Side-chain swaps in a minibinder against a reactive intermediate/imine deaminase

The target was a reactive intermediate/imine deaminase from Bacteria candidate phyla.

Target sequence: MRPEIVFTKAAPKTGFSEGQESPIAQGVKCGDFVFVSGQGPLDPVTRQVVSDDLAEQTRVTLDNVNKVLEAAGTSLANVVKVGVFLRDMKDFDTFNRVFREYFKGVQPARTTVEAAAPRQGVNVEIDAIAWVPR

Starting binder sequence: DDADAVDGKVEVLPLQEYKGRYMYRIDVEAKGFDKVQAVRVTLRYDGEVVAKKTAVMEKGEAVVFVDLDRKIDDPKKVSAKVRRAKRR

In silico complex, binder last:
């Protein structure tokens, strides 16, 4: 089955090029899975970083991932893999506490690494792969 | 079509309040679903439908995420009906 582009206004638009189409999708649905591009702690409308607080950033980031997943017909409940990029690994325990709230009982596979985001003030970025139930 | 819905037991987990939106994780337990299968969950708060979600039922449990424009002040007023989902 050919890949389908996933888009929703409920999540921040991808890419930061002024008025130009982004080179990446919010998500791509292929077969039984959807692949969500890395989301950050951006207000879905203004696309500004929501706060300096890592826990708040993580909640907004996961909410943005979920909005893309729901547009694909699934949710965080069906995530099988996440990639997590933390600007500072000192924030790991704070990140992980929020992660446990969202993913209680789901237990996705996860990689967490320290990496700088391309945008100032972004301290967490999360991508995901989820199963799409039919 | 199995049209009969089953009452589910719910647990409401608040996740986020942001700009008048209220995000919840809602865990639903319902008997009669022994297989991994798609289900349709209808959520009511204080008698009013607030969400309809397709979820996966596994071992009698399903997890749904909802984005509401109202706060759930009394989780005991949340109820769920669960039925087998139609295929798309």
């Amino acid at each position: 089955m050919r890949p389908e582009i996933v888009f929703t206004k409920a999540a921040p638009k991808t890419g930061f090029s002024e008025g130009q189409e982004s080179p990446i999708a919010q998500g791509v649905k292929c077969g039984d899975f959807v692949f969500v591009s890395g989301q950050g702690p951006l207000d879905p409308v203004t696309r500004q970083v929501v706060s300096d607080d890592l826990a708040e950033q993580t909640r907004v980031t996961l909410d943005n991932v979920n909005k893309v997943l729901e547009a694909a017909g699934t949710s965080l409940a069906n995530v099988v893999k996440v990639g997590v990029f933390l600007r500072d690994m000192k924030d790991f325990d704070t990140f992980n506490r929020v992660f446990r709230e969202y993913f209680k009982g789901v237990q996705p596979a996860r990689t967490t690494v320290e990496a700088a985001a391309p945008r100032q003030g972004v301290n967490v970025e999360i991508d995901a792969i989820a199963w799409v139930p039919r | 079509d199995d049209a009969d819905a089953v009452d589910g037991k719910v647990e409401v987990l608040p996740l986020q309040e942001y700009k008048g939106r209220y995000m919840y994780r809602i865990d639903v337990e319902a008997k009669g679903f022994d297989k991994v299968q798609a289900v349709r969950v209808t959520l009511r708060y204080d008698g009013e439908v607030v969400a309809k979600k397709t979820a996966v039922m596994e071992k009698g449990e399903a997890v749904v995420f909802v984005d509401l424009d109202r706060k759930i002040d009394d989780p005991k007023k949340v109820s769920a009906k669960v039925r087998r989902a139609k295929r798309r």

Nothing was measured in the laboratory; all structures and outcomes were computed predictions.

The first swap was Y18R, in strand 1 of the binder, where Tyr18 had hydrogen-bonded to target Asp43 and rested against Asp43 and Val50. The predicted outcome for binding was an improvement. Arg18 kept that packing and formed salt bridges with target Asp43 and Glu56, suggesting that a long, positive side chain suited this acidic patch. The variant became the working design.

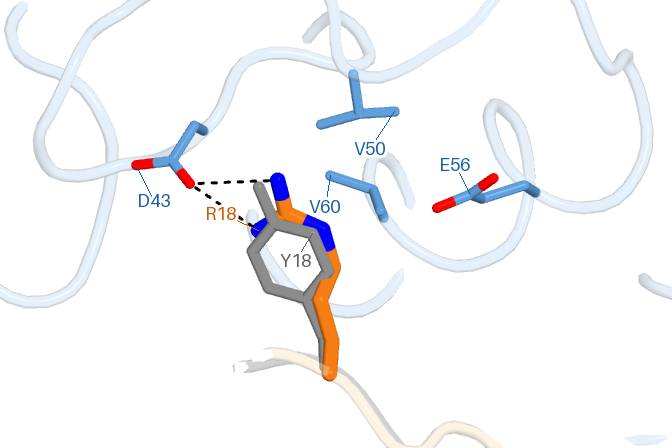
Y18R beside target Asp43, Val50 and Glu56, with the old side chain in gray, the new one in orange and target residues in blue. Only one of the repeated predictions is pictured each time, with dashes for its possible hydrogen bonds; the text goes by what most predictions agree on, which may be fewer bonds.

The next design combined Q16E, M23F and Y45F. Binder Gln16, in strand 1, had lain against target Arg59, and Met23, in strand 2, against target Asp63; Tyr45, in strand 3, had no steady contact. Carrying these swaps, the binder was predicted to bind more weakly than the working design. Glu16 and Phe23 kept the same partners and Phe45 gained none, so the contacts did not explain the decline. The swaps were dropped.

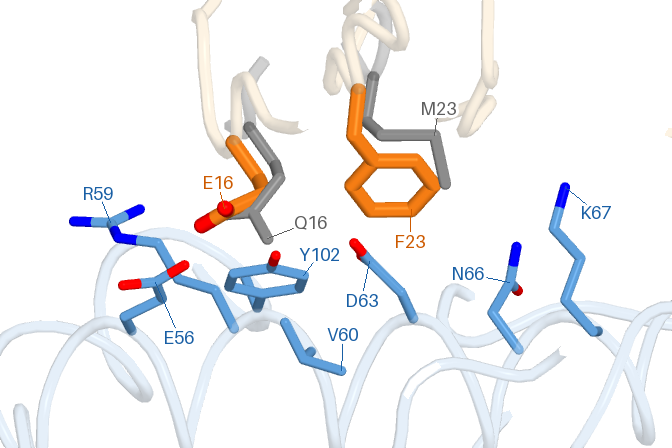
Q16E and M23F with target Arg59, Asp63 and neighbouring residues.

L15F, K53R and V63L were made together. Binder Leu15 (strand 1) had made a backbone hydrogen bond to target Arg59 and touched Tyr102, Lys53 (strand 4) had formed a salt bridge with target Glu70, and Val63 (strand 5) had met target Ala77. Under this variant, the modelled interaction was strongly disfavoured. The binder could not be placed reliably, and the design was discarded. Larger side chains may have crowded the interface, though no single swap could be blamed.

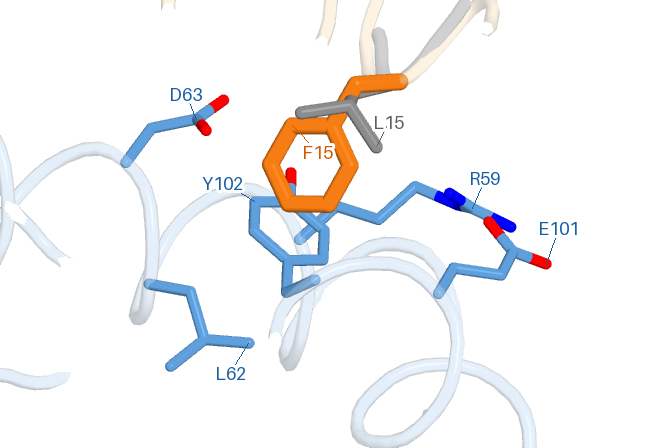
L15F laid onto the earlier design's pose, near target Arg59, Glu101 and Tyr102.

Q16L alone put a hydrophobic side chain in place of the binder glutamine that lay against target Arg59. The computed result was a decline in binding. Leu16 met target Asp63 instead, while binder Leu15, Arg21 and Met23 picked up target Glu101, Asp63 and Asn66, respectively. The added contacts may have reflected a shifted fit more than a better one, and Gln16 stayed.

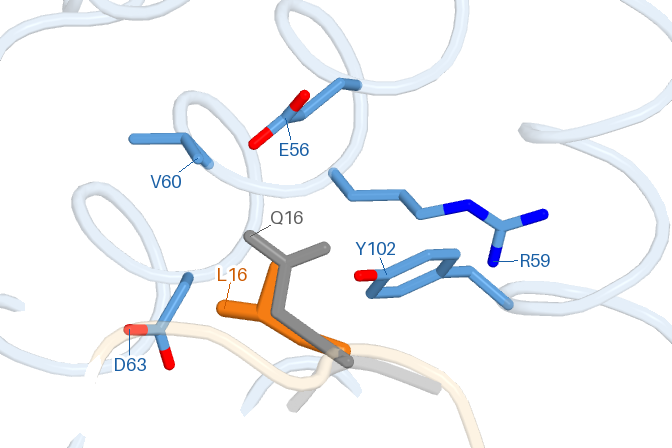
Q16L among target Arg59, Val60 and Asp63.

Another design carried A3R, Q16Y and K53R. Binder Ala3 sat in a loop with no steady partner, whereas Gln16 had touched target Arg59 and Lys53 had paired with target Glu70. This binder was expected to be much weaker than the working design and was set aside. Arg3 made no lasting contact, and Tyr16 kept target Arg59 while adding a hydrogen bond to Asp63. Arg53, however, only grazed Glu70, and binder Val56 and Asp67 lost their packing against target Pro133 and Lys67. The loosened charge pair was a plausible cause, but was not isolated.

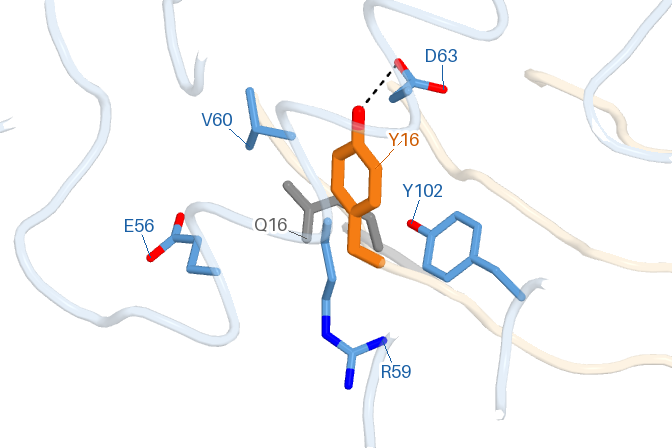
Q16Y with target Arg59, Val60 and Asp63.

F65L altered strand 5, where binder Phe65 had nestled against target Leu76, Ala77 and Tyr102. With this swap, interaction was predicted to be heavily disfavoured. No dependable arrangement of the complex emerged. Leucine is hydrophobic too, but probably could not cover this patch as the broad aromatic ring did, and Phe65 was retained.

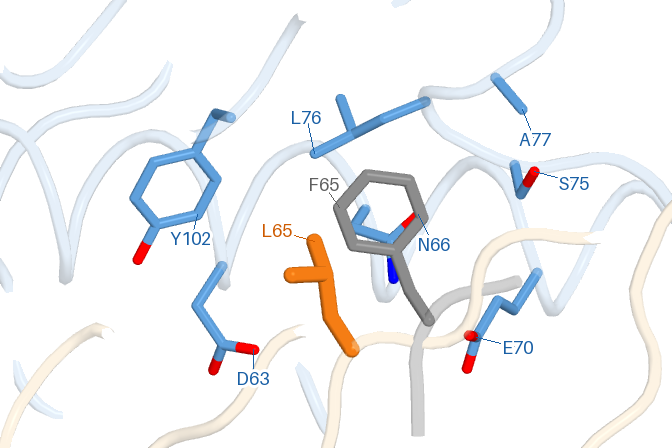
F65L facing target Leu76, Ala77 and Tyr102.

M23Q placed a polar amide where binder Met23 had leaned on target Asp63. The predicted outcome was a steep decline in binding. The binder's position became uncertain, leaving no contacts to interpret. Because glutamine is of similar length, the nonpolar character of methionine may have been what mattered. The swap was not kept.

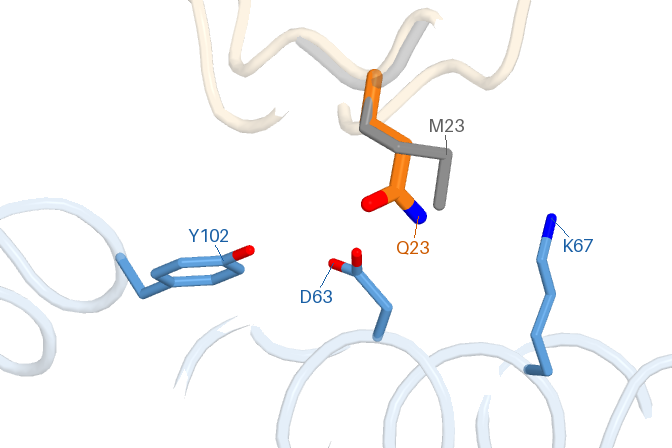
M23Q superimposed on the earlier design's pose, with target Asp63, Lys67 and Tyr102.

A38I enlarged a strand 3 residue of the binder that had only brushed target Arg134. Carrying it, the binder was predicted to be stronger than the working design. Ile38 packed against target Pro133 and Arg134, apparently reaching a surface at the end of the target chain for which alanine was too short. Elsewhere, binder Leu15 gained target Glu101, and binder Asp67 lost its packing against target Lys67. A38I joined Y18R in the working design.

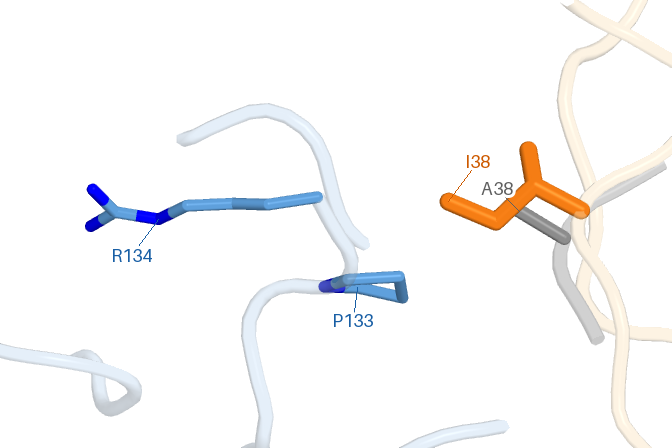
A38I next to target Pro133 and Arg134.

Q16L, K19T and R25Y came together. Binder Gln16 had touched target Arg59, and the loop residue Lys19 had formed a salt bridge with target Asp43. Binder Arg25, in strand 2, had hydrogen-bonded to the backbone of target Tyr102 and Lys104 while lying along Lys104. Under this variant, the computed interaction was strongly disfavoured. No convincing complex was obtained, perhaps because polar anchors had been removed, although the effects could not be separated. None of the swaps was adopted.

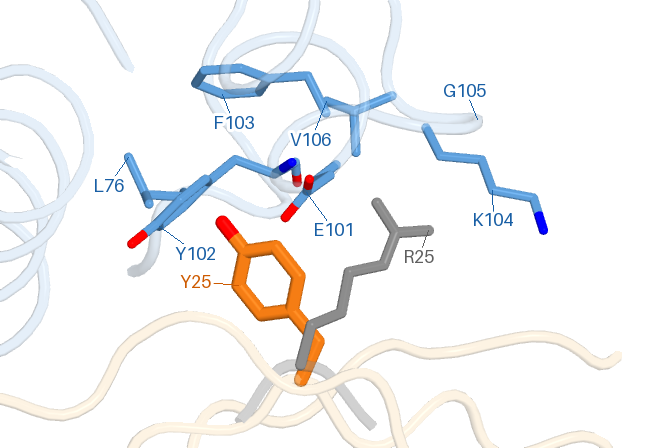
R25Y laid onto the earlier design's pose, beside target Tyr102, Phe103 and Lys104.

V56F introduced a ring into strand 4, where binder Val56 had sat against target Trp131 and Pro133. The modelled outcome for binding was a decline. Phe56 touched Trp131 but no longer Pro133, suggesting that the compact valine fitted this spot better. Val56 remained.

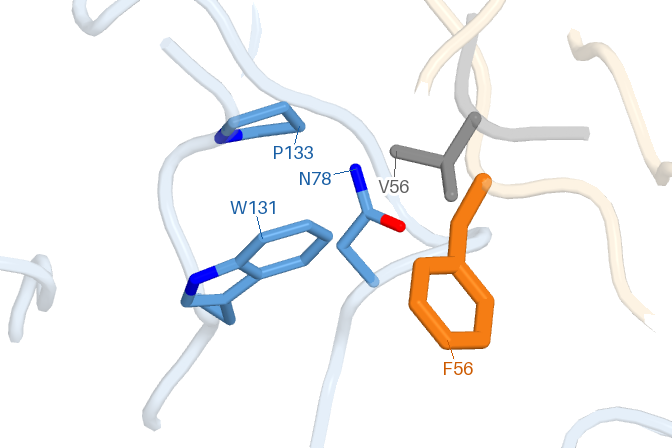
V56F with target Asn78, Trp131 and Pro133.

The following design combined K19A, M23D and K53E. Binder Lys19 and Lys53 had formed salt bridges with target Asp43 and Glu70, and binder Met23 had rested on target Asp63. With these swaps, the binder was expected to be far weaker than the working design. It had no well-defined position on the target and was discarded. Charge repulsion was a likely contributor, since the swaps together removed positive charges and set carboxylates opposite Asp63 and Glu70.

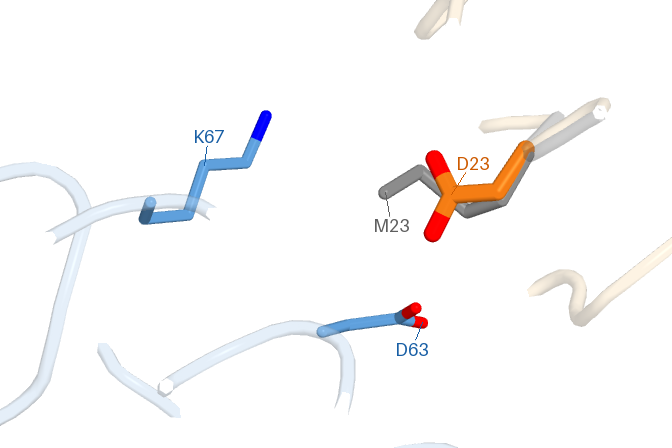
M23D overlaid on the earlier design's pose, near target Asp63 and Lys67.

K53A on its own cut back the binder lysine that had paired with target Glu70. Interaction under this variant was predicted to be greatly disfavoured. Ala53 had no steady partner, binder Val56 lost target Pro133, binder Ile38 traded target Arg134 for Trp131, and binder Gln16 gained target Asp63. The salt bridge may therefore also have helped to seat the nearby packing. Lys53 was kept.

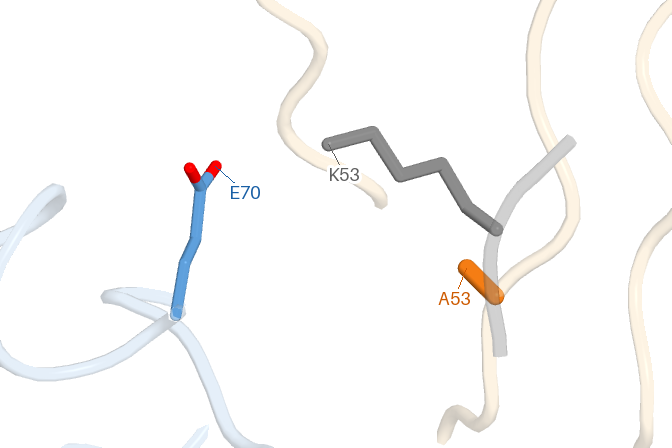
K53A opposite target Glu70.

P14N, I38D and V56I were introduced at once. Binder Pro14, in strand 1, had scarcely reached target Glu101, Ile38 had covered target Pro133 and Arg134, and Val56 had met target Trp131 and Pro133. The computed outcome was a large decline in binding. Asn14 held no contact, Asp38 touched target Trp131, Ile56 lay against target Asn78 and Trp131, and binder Gln16 gained target Asp63. Losing the packing on Pro133 and Arg134 probably contributed, and the set was rejected.

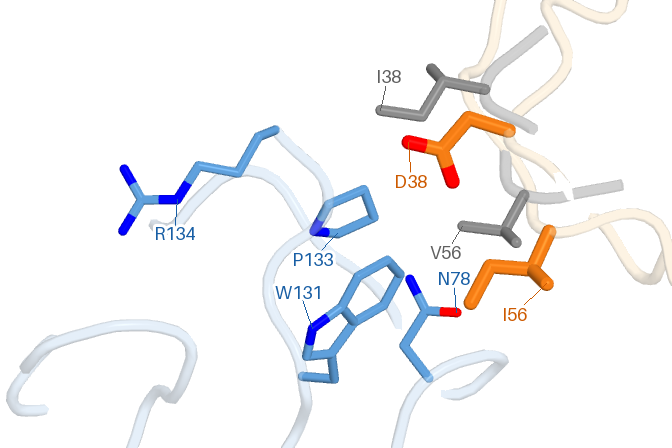
V56I and I38D with target Asn78, Trp131, Pro133 and Arg134.

R25I replaced the binder arginine that had lain along target Lys104 and bonded to the backbone of Tyr102 and Lys104. Carrying it, the binder was predicted to be much weaker than the working design. Its placement could not be trusted. An isoleucine side chain is shorter and cannot donate hydrogen bonds, which probably left this stretch of target backbone without its partner. Arg25 stayed.

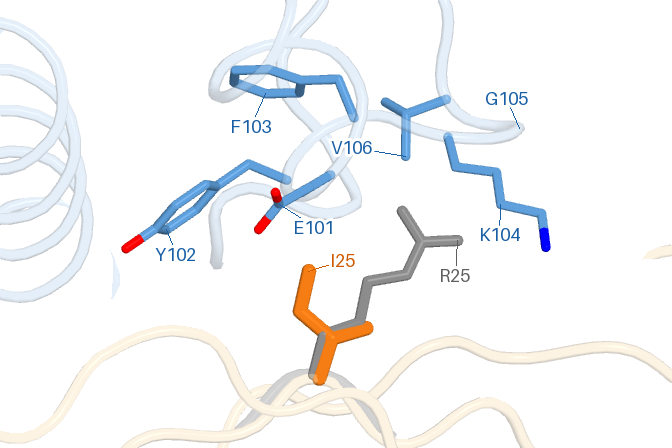
R25I laid onto the earlier design's pose, alongside target Tyr102, Phe103 and Lys104.

G8A, Q16L and V36P formed the next design. Binder Gly8 and Val36 lay in loops without steady target contacts, and Gln16 had rested on target Arg59. Under this variant, the modelled interaction was favoured, and all three swaps entered the working design. Leu16 packed against target Arg59 and Val60, Ala8 and Pro36 found no partners, and binder Leu15 lost target Glu101. Alanine and proline may have stiffened the loops, but no swap could be credited individually, particularly as Q16L alone had fared worse in an earlier background.

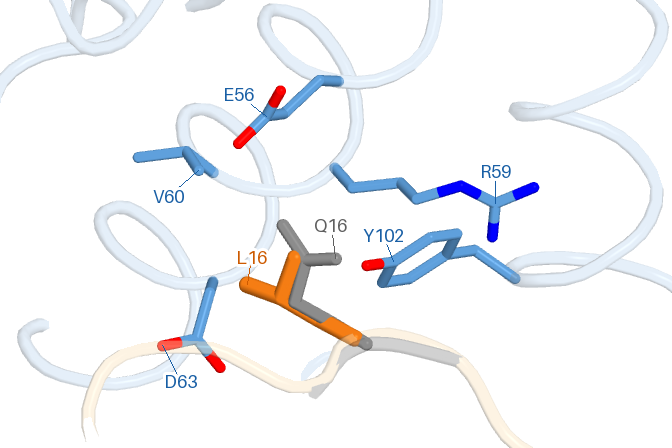
Q16L beside target Arg59, Val60 and Asp63.

K53L substituted a hydrophobic residue for the binder lysine bridging to target Glu70. The predicted result was a decline in binding. Leu53 made no lasting contact, and the swap was dropped. As with alanine, the simplest reading was that an uncharged side chain could not replace the salt bridge.

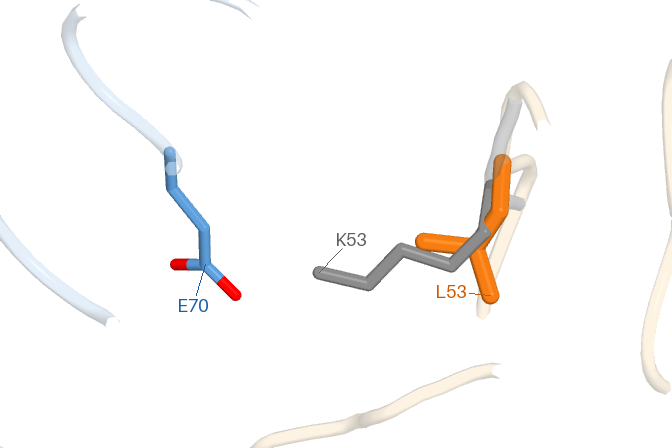
K53L opposite target Glu70.

L16Y was combined with the charge reversals K31D and D73K. Binder Leu16 had touched target Arg59 and Val60, whereas Lys31 and Asp73 sat in binder loops with no steady hold on the target. This binder was expected to be far weaker than the working design and was not taken forward. Tyr16 kept the old partners and added packing and a hydrogen bond to target Glu56, binder Leu15 regained target Glu101, and the loop residues still made no contact. These contacts did not account for the loss.

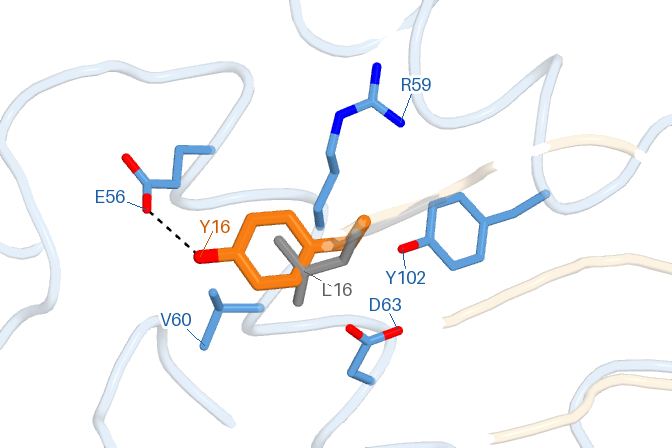
L16Y with target Glu56, Arg59 and Val60.

F65L was tried again in the updated working design, where binder Phe65 still lay against target Leu76, Ala77 and Tyr102. Under this variant, the computed interaction was disfavoured, though less severely than before. Leu65 reached only Leu76, supporting the inference that the ring was needed to span the patch. Binder Met23 gained target Asn66, but Phe65 was retained.

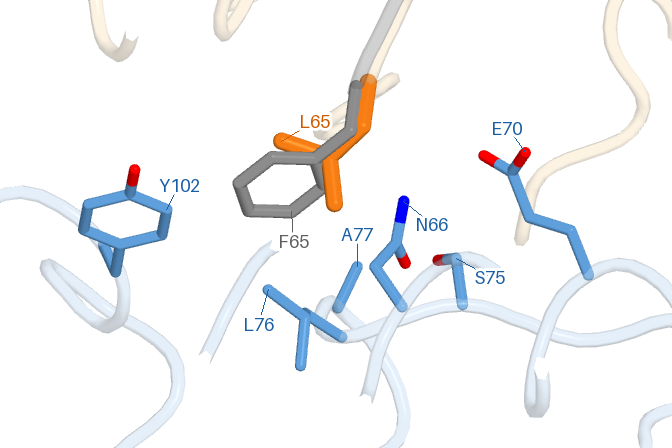
F65L near target Asn66, Leu76, Ala77 and Tyr102.

L15M changed the binder leucine that had made a backbone hydrogen bond to target Arg59 and leaned on Tyr102. The predicted outcome for binding was a decline. Met15 kept those contacts and added a backbone hydrogen bond to target Tyr102 and packing on Glu101. Binder Arg21 engaged target Asp63 and Asn64, and binder Arg18 paired with target Glu56. However, binder Leu13, Leu16 and Arg18 lost their packing against target Glu101, Arg59 and Asp43, respectively. The new polar contacts perhaps did not repay a looser fit along strand 1, and Leu15 stayed.

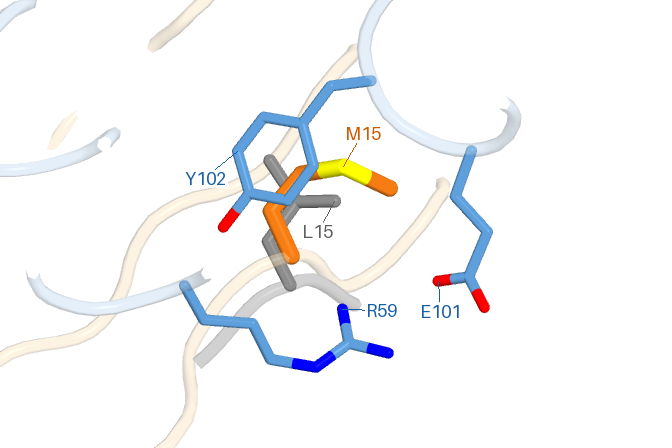
L15M among target Arg59, Glu101 and Tyr102.

The best design overall carried G8A, Q16L, Y18R, V36P and A38I. Its interface was modelled with confidence, and it was predicted to bind far better than the starting design.

Final binder sequence: DDADAVDAKVEVLPLLERKGRYMYRIDVEAKGFDKPQIVRVTLRYDGEVVAKKTAVMEKGEAVVFVDLDRKIDDPKKVSAKVRRAKRR

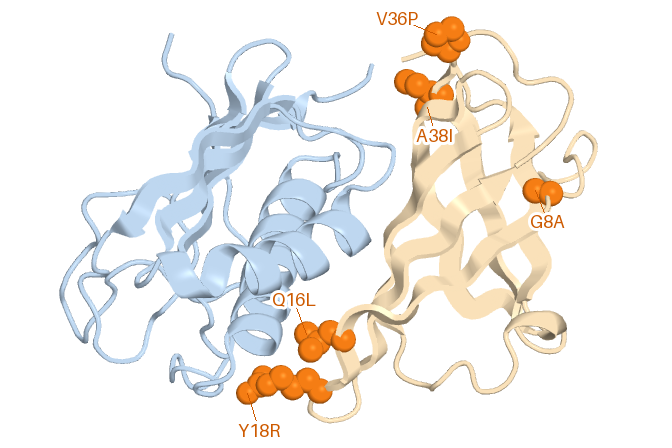
The whole final complex, with the target in pale blue, the binder in pale orange and side chains that differ from the start as orange spheres.

Taken together, the predictions favoured positive binder side chains opposite the target's acidic Asp43 and Glu70: Arg18 and Lys19 at the former and Lys53 at the latter. They also favoured arginine at binder position 25, bonding to the backbone of target Tyr102 and Lys104. Binder Asp67 paired with target Lys67 and binder Leu13 touched target Glu101, although neither was varied.

The preferred packing was hydrophobic and sensitive to shape. It placed binder Phe65 across target Leu76, Ala77 and Tyr102, with binder Val63 alongside, and the branched binder residues Ile38 and Val56 against target Trp131, Pro133 and Arg134. Binder Leu15 and Met23 lay at target Tyr102 and Asp63, while Leu16 was favoured only in company with the Ala8 and Pro36 loop swaps. The predictions argued against removing the charge at binder positions 25 or 53, making position 23 polar, shrinking the ring at 65, putting a ring at 56 or exchanging Leu15 for methionine. Extra contacts alone were a poor guide to stronger predicted binding.